# Editing a minibinder against a DUF1330 protein

The target is a DUF1330 domain-containing protein from Alphaproteobacteria.

Target sequence: MKGYWIVKVNDLHPDKQKIYKELATETVKKFNGRFLVRGGKNITMEGREFERNVIVEYETFDLAKQAYNSDEYQNAKKILGEDKDRLFAIVEGVE

Starting binder sequence: HEEEEEEEFEERKEEALDEMLELFMDLSENLPLNEEEEKELIRKFFRLFQKFVNAIEKLPGDDEEDFQKLVQKYRSELEELVKEVQESQNQ

Modelled complex:
């Protein structure tokens, strides 16, 4: 079963987000992930609005977990700091 | 009291990480880099940043002198990293 990062974020610190995005790209590459959605047009139909949405596909649910728990991703997350507004889930696909 | 001291030390560690990032952003702001050069600089900064995180996590206790020495060491290394990139732009 494939694994997915499902991320919704409001960019509170544009300069930090720019640095984080490059580092997150490197993590995704390391774990053979693929960006399916990355900050494109979005419309919030219900619930709280998030300006940036990201979906990454990994070959397995375990790879999605490994990517998130990796030292390089966890350290990249520190770039964003404590002051961040985001939802991050790791979910299993149907295939 | 021990819970308060642990929270205060963690806050100082987070502040030092943020200050290192702010220093990087300040130092790199005026460099005339193309997109690929900027990405490479970010990667070099990140390698240094990870070393800094690891060094802070390994500090025994919360000795203020040791903490400040560590912070100054990594700030100096960051300044040298950016200086080297800046000098390569002049060649």
């Amino acid at each position: 079963m494939k694994g997915y990062w499902i991320v919704k974020v409001n960019d509170l610190h544009p300069d930090k987000q720019k640095i984080y995005k490059e580092l997150a790209t490197e993590t995704v590459k390391k774990f053979n992930g693929r960006f399916l959605v990355r900050g494109g047009k979005n419309i919030t139909m219900e619930g709280r609005e998030f300006e940036r949405n990201v979906i990454v596909e990994y070959e397995t649910f375990d790879l999605a977990k490994q990517a998130y728990n990796s030292d390089e991703y966890q350290n990249a997350k520190k770039i964003l700091g404590e002051d961040k507004d985001r939802l991050f889930a790791i979910v299993e696909g149907v295939e | 009291h021990e819970e308060e001291e642990e929270e205060e030390f963690e806050e100082r560690k987070e502040e030092a990480l943020d200050e290192m990032l702010e220093l990087f952003m300040d130092l790199s702001e005026n460099l005339p880099l193309n997109e690929e050069e900027e990405k490479e600089l970010i990667r070099k900064f990140f390698r240094l940043f990870q070393k800094f995180v690891n060094a802070i996590e390994k500090l025994p206790g919360d000795d203020e002198e040791d903490f400040q020495k560590l912070v100054q060491k990594y700030r100096s290394e960051l300044e040298e990293l950016v200086k080297e990139v800046q000098e390569s732009q002049n060649q």

All structures and binding outcomes here are computational predictions, and none has been measured.

## p.Phe49Arg

Problem: Phe49, in the binder's second helix, rests against target Lys78 and Ile79. After p.Phe49Arg, is the binder predicted to attach better?

Solution: No, it is predicted to attach far less well, and the starting design remains the running best. The variant has no reliable placement on the target. A charged group probably suits Ile79 poorly and may repel Lys78.

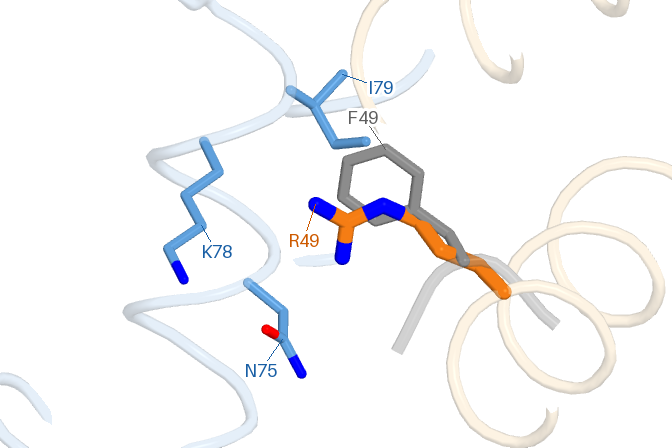
Binder edit p.Phe49Arg beside target Asn75, Lys78 and Ile79, with the old side chain gray, the new one orange and target residues blue. Each close-up shows one of several predicted models, with close polar atoms joined by dashes; the description keeps to bonds found in a majority of the models.

## p.Ile42Tyr

Problem: Binder Ile42, also in the second helix, nestles among target Ile19, Glu22 and Leu23. Does the p.Ile42Tyr variant gain or lose predicted affinity?

Solution: It loses a great deal of predicted affinity and is dropped. Tyr42 touches target Lys18, Ile19 and Glu22 but misses Leu23, suggesting that the ring is too bulky to sit where isoleucine does.

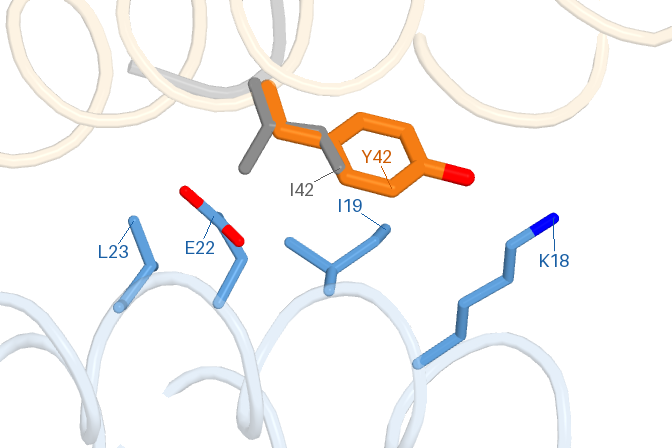
Edit p.Ile42Tyr beside target Lys18, Ile19, Glu22 and Leu23.

## p.Ile42Arg

Problem: The edit p.Ile42Arg puts a positive side chain where binder Ile42 meets target Ile19, Glu22 and Leu23. Which is expected to bind more tightly, this variant or the running best?

Solution: The running best, by a wide predicted margin, so Ile42 stays. No trustworthy complex emerges. Arginine could in principle pair with target Glu22, but placing a charge between hydrophobic residues probably costs more.

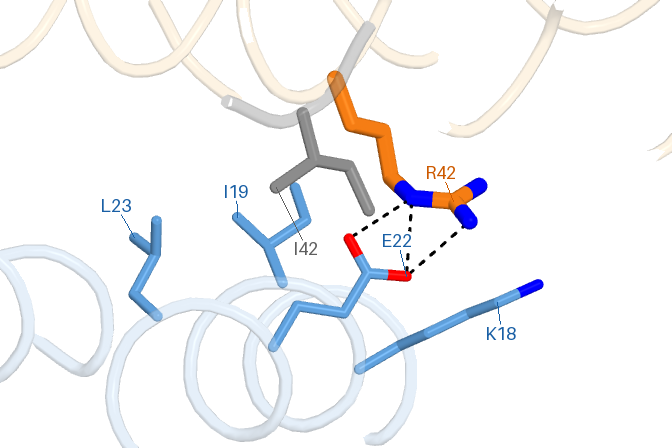
Edit p.Ile42Arg beside target Lys18, Ile19, Glu22 and Leu23.

## p.Val53Ile

Problem: Val53, farther along the binder's second helix, touches target Lys78. For predicted binding, is p.Val53Ile an upgrade or a downgrade?

Solution: A predicted upgrade, and it becomes the running best. Ile53 keeps target Lys78 and also reaches Asn75, although binder Phe49 loses its own contact with Lys78. The extra carbon plausibly fills space that valine leaves open.

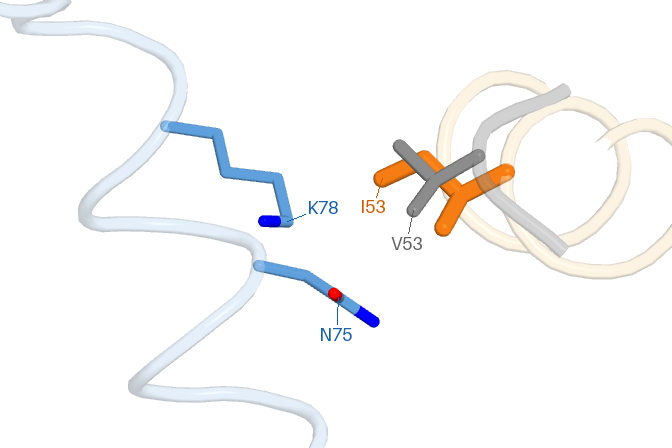
Edit p.Val53Ile beside target Asn75 and Lys78.

## p.Glu14His

Problem: Glu14, in the binder's first helix, lies near another negative residue, target Glu82. True or false: p.Glu14His strengthens predicted binding.

Solution: False; predicted binding is essentially unchanged, and Glu14 stays. His14 lies against target Glu82, and binder Leu17 settles onto target Lys78. Removing the like charge brings no clear benefit, perhaps because water already screens the repulsion.

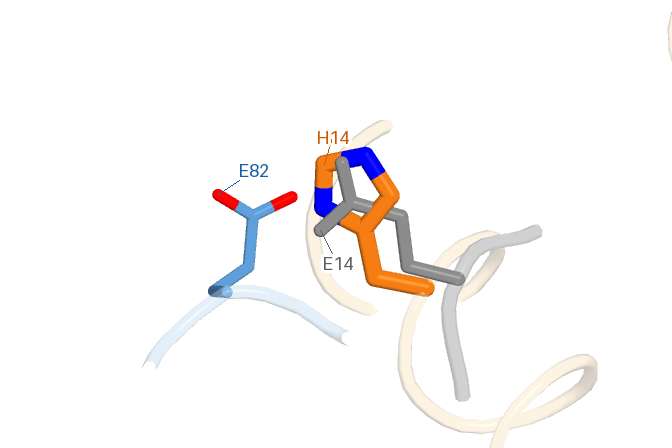
Edit p.Glu14His beside target Glu82.

## p.Ile42Arg with Ile53 present

Problem: The running best now carries Ile53, and its Ile42 still contacts target Ile19, Glu22 and Leu23. After p.Ile42Arg in this setting, is the binder expected to attach better?

Solution: No, its predicted attachment is far poorer, and the edit is discarded. Again the binder cannot be placed with confidence. The repeated result supports the inference that this spot needs a nonpolar side chain.

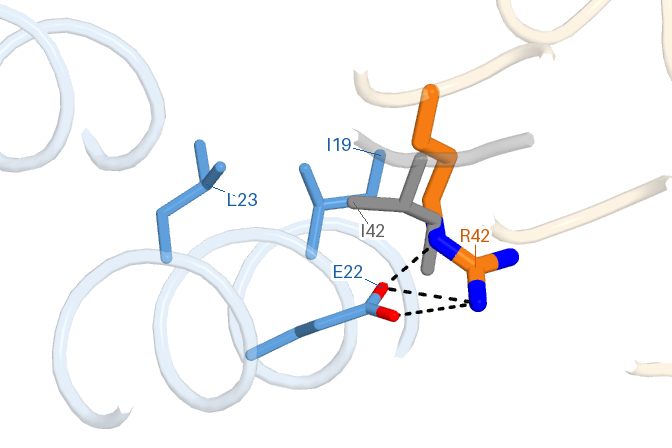
Edit p.Ile42Arg beside target Ile19, Glu22 and Leu23.

## p.Glu14Thr, p.Leu21Arg, p.Met25Leu and p.Ile53Tyr

Problem: In the binder's first helix, Glu14 is near target Glu82, Leu21 touches target Lys16 and Ile79, and Met25 touches target Asp15 and Ile19. In its second, Ile53 meets target Asn75 and Lys78. Does a variant with p.Glu14Thr, p.Leu21Arg, p.Met25Leu and p.Ile53Tyr gain or lose computed affinity?

Solution: Computed affinity falls sharply, and none of the edits is kept. There is no dependable structure to inspect. Binder Arg21 is a suspect, since it would bring positive charge toward target Lys16 and Ile79, but its effect cannot be separated from the others.

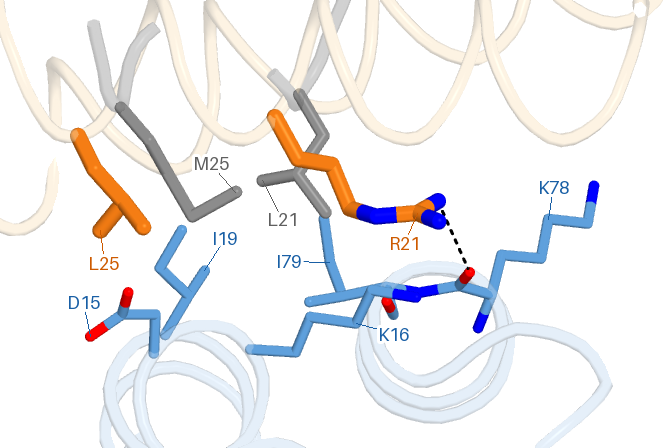
Edits p.Leu21Arg and p.Met25Leu beside target Asp15, Lys16, Ile19, Lys78 and Ile79.

## p.Phe49Leu

Problem: In the running best, binder Phe49 leans on target Ile79. Compare the p.Phe49Leu variant with that design: which is predicted to bind more tightly?

Solution: The running best is predicted to bind much more tightly, so Phe49 remains. The leucine variant finds no convincing bound position. As arginine and leucine both fare badly, hydrophobicity alone seems insufficient here, and the ring's size or flat shape may matter.

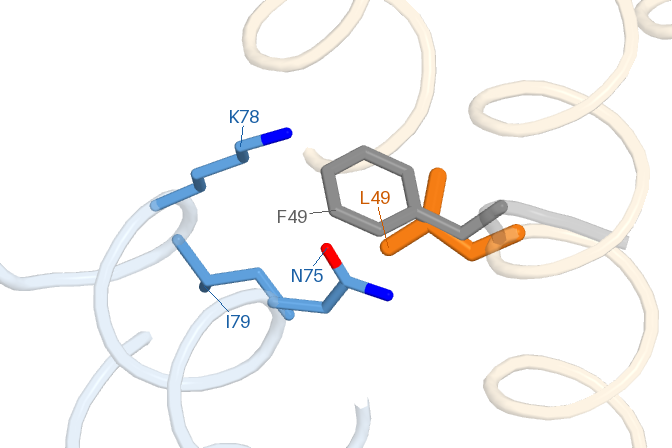
Edit p.Phe49Leu beside target Asn75, Lys78 and Ile79.

## p.Leu17Ser

Problem: Leu17, in the binder's first helix, only grazes target Lys78. Is p.Leu17Ser an upgrade or a downgrade for modelled binding?

Solution: A large downgrade in modelled binding, so Leu17 is retained. Ser17 makes no lasting target contact. The salt bridge from binder Asp18 to target Lys16 disappears, as does the hydrogen bond from binder Gln50 to target Asn75. Losses on both helices suggest that leucine helps hold the binding face in shape.

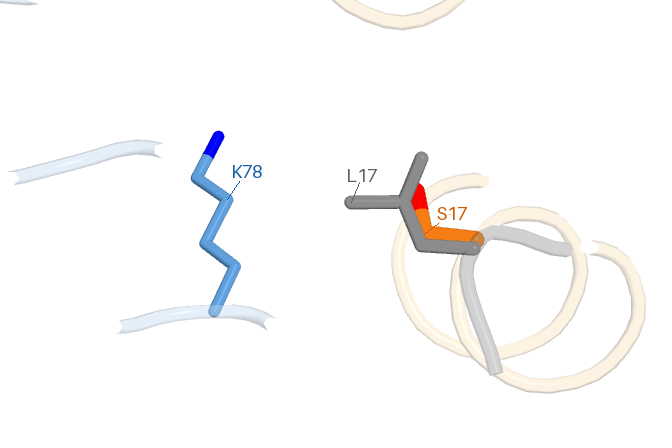
Edit p.Leu17Ser beside target Lys78.

## p.Asp18Glu

Problem: Asp18, in the binder's first helix, forms a salt bridge with target Lys16. True or false: p.Asp18Glu strengthens computed binding.

Solution: False; computed binding is about the same, and Asp18 stays. Glu18 forms the same bridge, probably because the flexible lysine accommodates either length of acidic side chain.

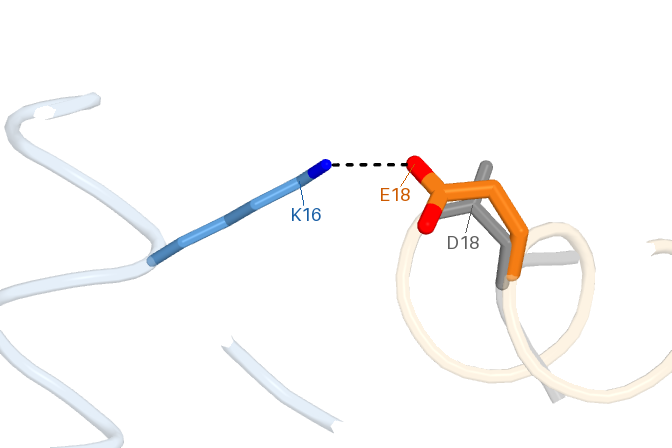
Edit p.Asp18Glu beside target Lys16.

## p.Leu21Val

Problem: Leu21, in the binder's first helix, contacts target Lys16 and Ile79. After p.Leu21Val, is the binder predicted to attach better than before?

Solution: Yes, it is predicted to attach better, and this becomes the running best. Val21 keeps both contacts. In addition, binder Met25, Phe45 and Phe49 now meet target Lys16, Ile79 and Lys78, respectively. The shorter side chain may let its neighbours settle closer to the target.

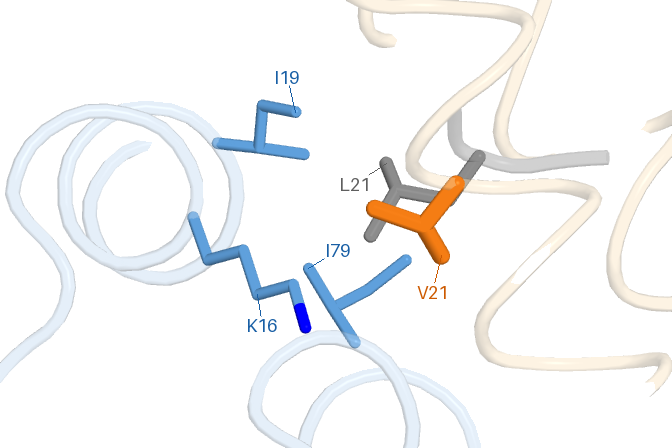
Edit p.Leu21Val beside target Lys16, Ile19 and Ile79.

## p.Pro60Ser

Problem: Pro60 lies in a binder loop and has no consistent contact with the target. Does the p.Pro60Ser variant gain or lose predicted affinity?

Solution: Neither; predicted affinity is about unchanged, and Pro60 stays. Ser60 also makes no regular contact, so any added loop flexibility seems to matter little to the interface.

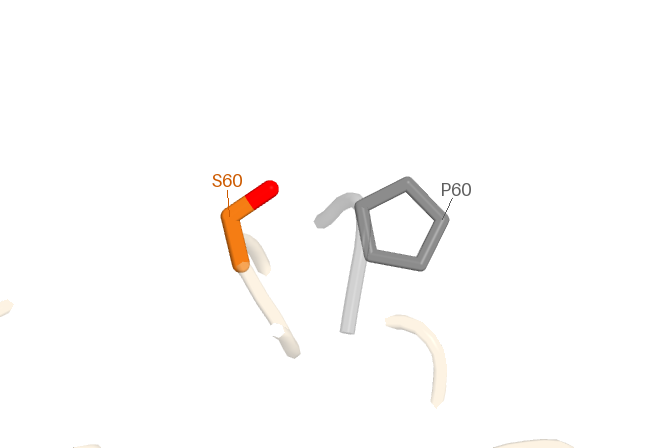
Edit p.Pro60Ser, with the old binder laid onto the new pose and no target residue close enough to draw.

## p.Glu22Trp, p.Phe24Val, p.Arg43Lys and p.Phe46Tyr

Problem: In the binder's first helix, Glu22 brushes target Lys16 and Phe24 rests on target Ile19. In its second, Arg43 forms salt bridges with target Glu22 and Glu26, while Phe46 sits among target Leu23, Glu72, Asn75 and Ala76. Which is expected to bind more tightly, the running best or a variant with p.Glu22Trp, p.Phe24Val, p.Arg43Lys and p.Phe46Tyr?

Solution: The running best is expected to bind far more tightly, and all four edits are dropped. The variant's position is too uncertain to assign contacts. Lost packing at binder position 24, altered salt bridges at 43 or a buried hydroxyl at 46 could contribute, but no single edit can be blamed.

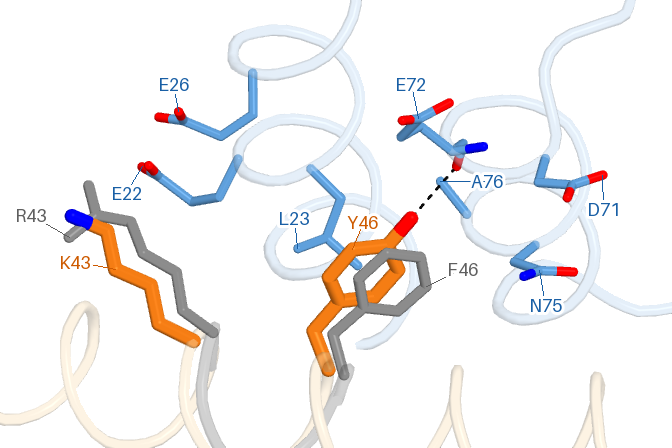
Edits p.Phe46Tyr and p.Arg43Lys beside target Glu22, Leu23, Glu26, Asp71, Glu72, Asn75 and Ala76.

## p.His1Ser, p.Met25Ile, p.Gln68Glu and p.Val71Thr

Problem: Binder Met25 touches target Asp15, Lys16 and Ile19. His1, at the binder's tip, and Gln68 and Val71, in its third helix, have no stable target contacts. Together, are p.His1Ser, p.Met25Ile, p.Gln68Glu and p.Val71Thr an upgrade or a downgrade for predicted binding?

Solution: A predicted upgrade, and all four enter the running best. Ile25 touches target Asp15 and Ile19 but not Lys16, and the other new residues remain outside the interface. The contacts do not explain the gain, and no edit can be credited alone.

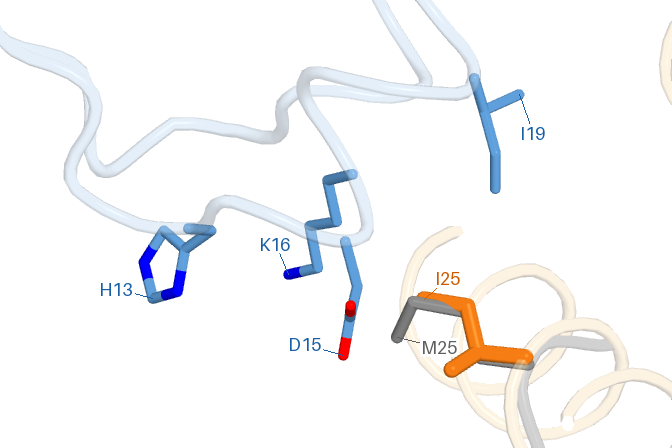
Edit p.Met25Ile beside target His13, Asp15, Lys16 and Ile19.

## p.Phe46Asn

Problem: Binder Phe46 spans target Leu23, Glu72, Asn75 and Ala76. True or false: p.Phe46Asn strengthens modelled binding.

Solution: False; modelled binding gets weaker, and Phe46 is kept. Asn46 reaches only target Leu23, and binder Gln50 loses its hydrogen bond to target Asn75. The small polar side chain probably cannot cover the surface that the ring does.

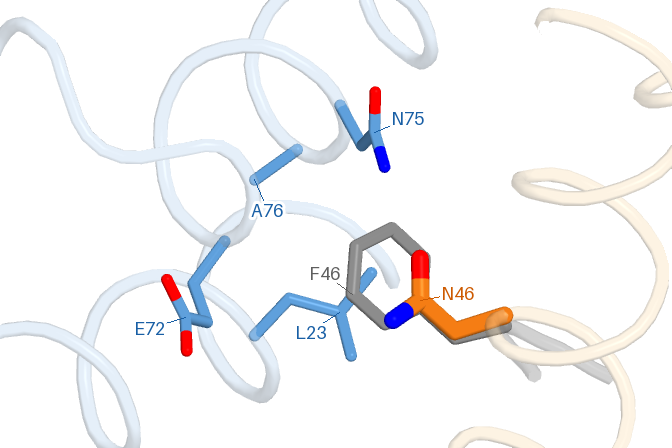
Edit p.Phe46Asn beside target Leu23, Glu72, Asn75 and Ala76.

## p.Asp66Glu

Problem: Asp66, in the binder's third helix, has no persistent partner on the target. After p.Asp66Glu, is the binder expected to attach better?

Solution: No, predicted attachment is about as before, and Asp66 stays. Glu66 finds no partner either, and keeping the same charge outside the interface probably changes little.

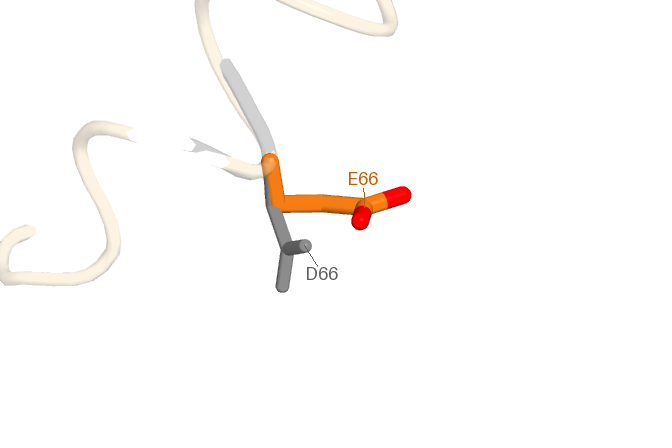
Edit p.Asp66Glu, with no target residue near enough to draw.

## p.Phe24Tyr

Problem: Phe24, in the binder's first helix, lies against target Ile19. Does the p.Phe24Tyr variant gain or lose computed affinity?

Solution: Neither; computed affinity is much the same, so Phe24 remains. Tyr24 still touches Ile19, which suggests that the ring supplies the contact and the hydroxyl is simply tolerated.

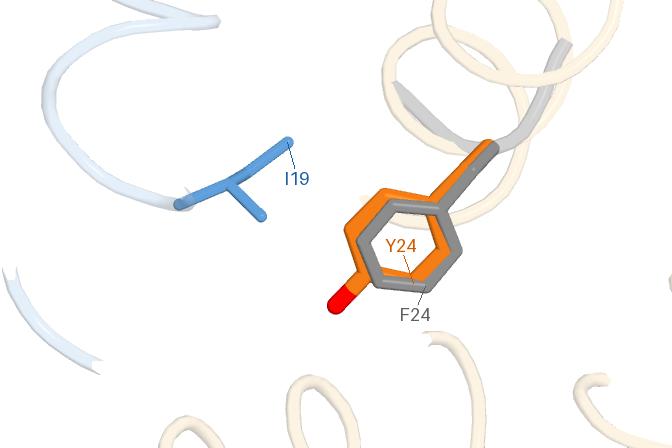
Edit p.Phe24Tyr beside target Ile19.

## The edits carried forward

The overall best combines p.Val53Ile and p.Leu21Val with the jointly introduced p.His1Ser, p.Met25Ile, p.Gln68Glu and p.Val71Thr. It is predicted to bind far better than the starting design, and its interface is modelled with confidence.

Final binder sequence: SEEEEEEEFEERKEEALDEMVELFIDLSENLPLNEEEEKELIRKFFRLFQKFINAIEKLPGDDEEDFEKLTQKYRSELEELVKEVQESQNQ

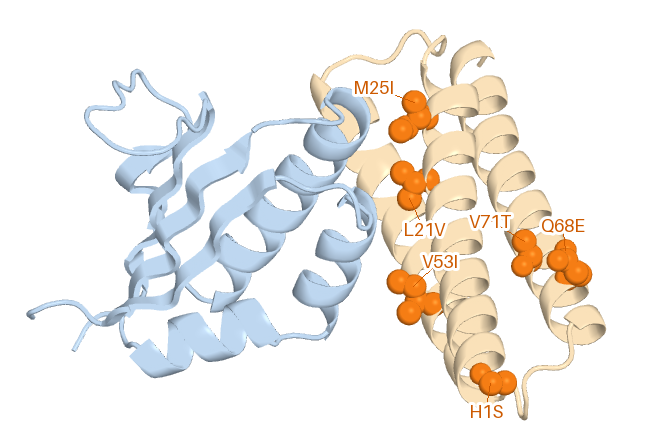
The whole final complex, with the target pale blue, the binder pale orange and side chains that differ from the start as orange spheres.

## What this target wants from a binder

The predictions favor a closely fitted hydrophobic face, built from two binder helices, over target Ile19, Leu23, Ala76 and Ile79. On the binder's second helix, they prefer isoleucine at 42, phenylalanine at 46 and 49, and isoleucine over valine at 53. On the first, they prefer valine over leucine at 21, accept phenylalanine or tyrosine at 24, and favor keeping Leu17, probably as structural support. Binder Ile25 and Phe45 complete the face, though neither is tested alone.

Polar contacts surround this patch in the final model. Binder Asp18 and Glu22 pair with target Lys16, binder Glu38 with target Lys18, and binder Arg43 with target Glu22 and Glu26. Binder Gln50 hydrogen-bonds to target Asn75. Either acidic residue serves at binder position 18, and replacing the charge at 14 with histidine offers no clear gain.

The predictions argue against arginine at binder positions 42 and 49, tyrosine at 42, leucine at 49, asparagine at 46 and serine at 17. They favor matching size to each site, since one more carbon helps at 53 and one fewer helps at 21.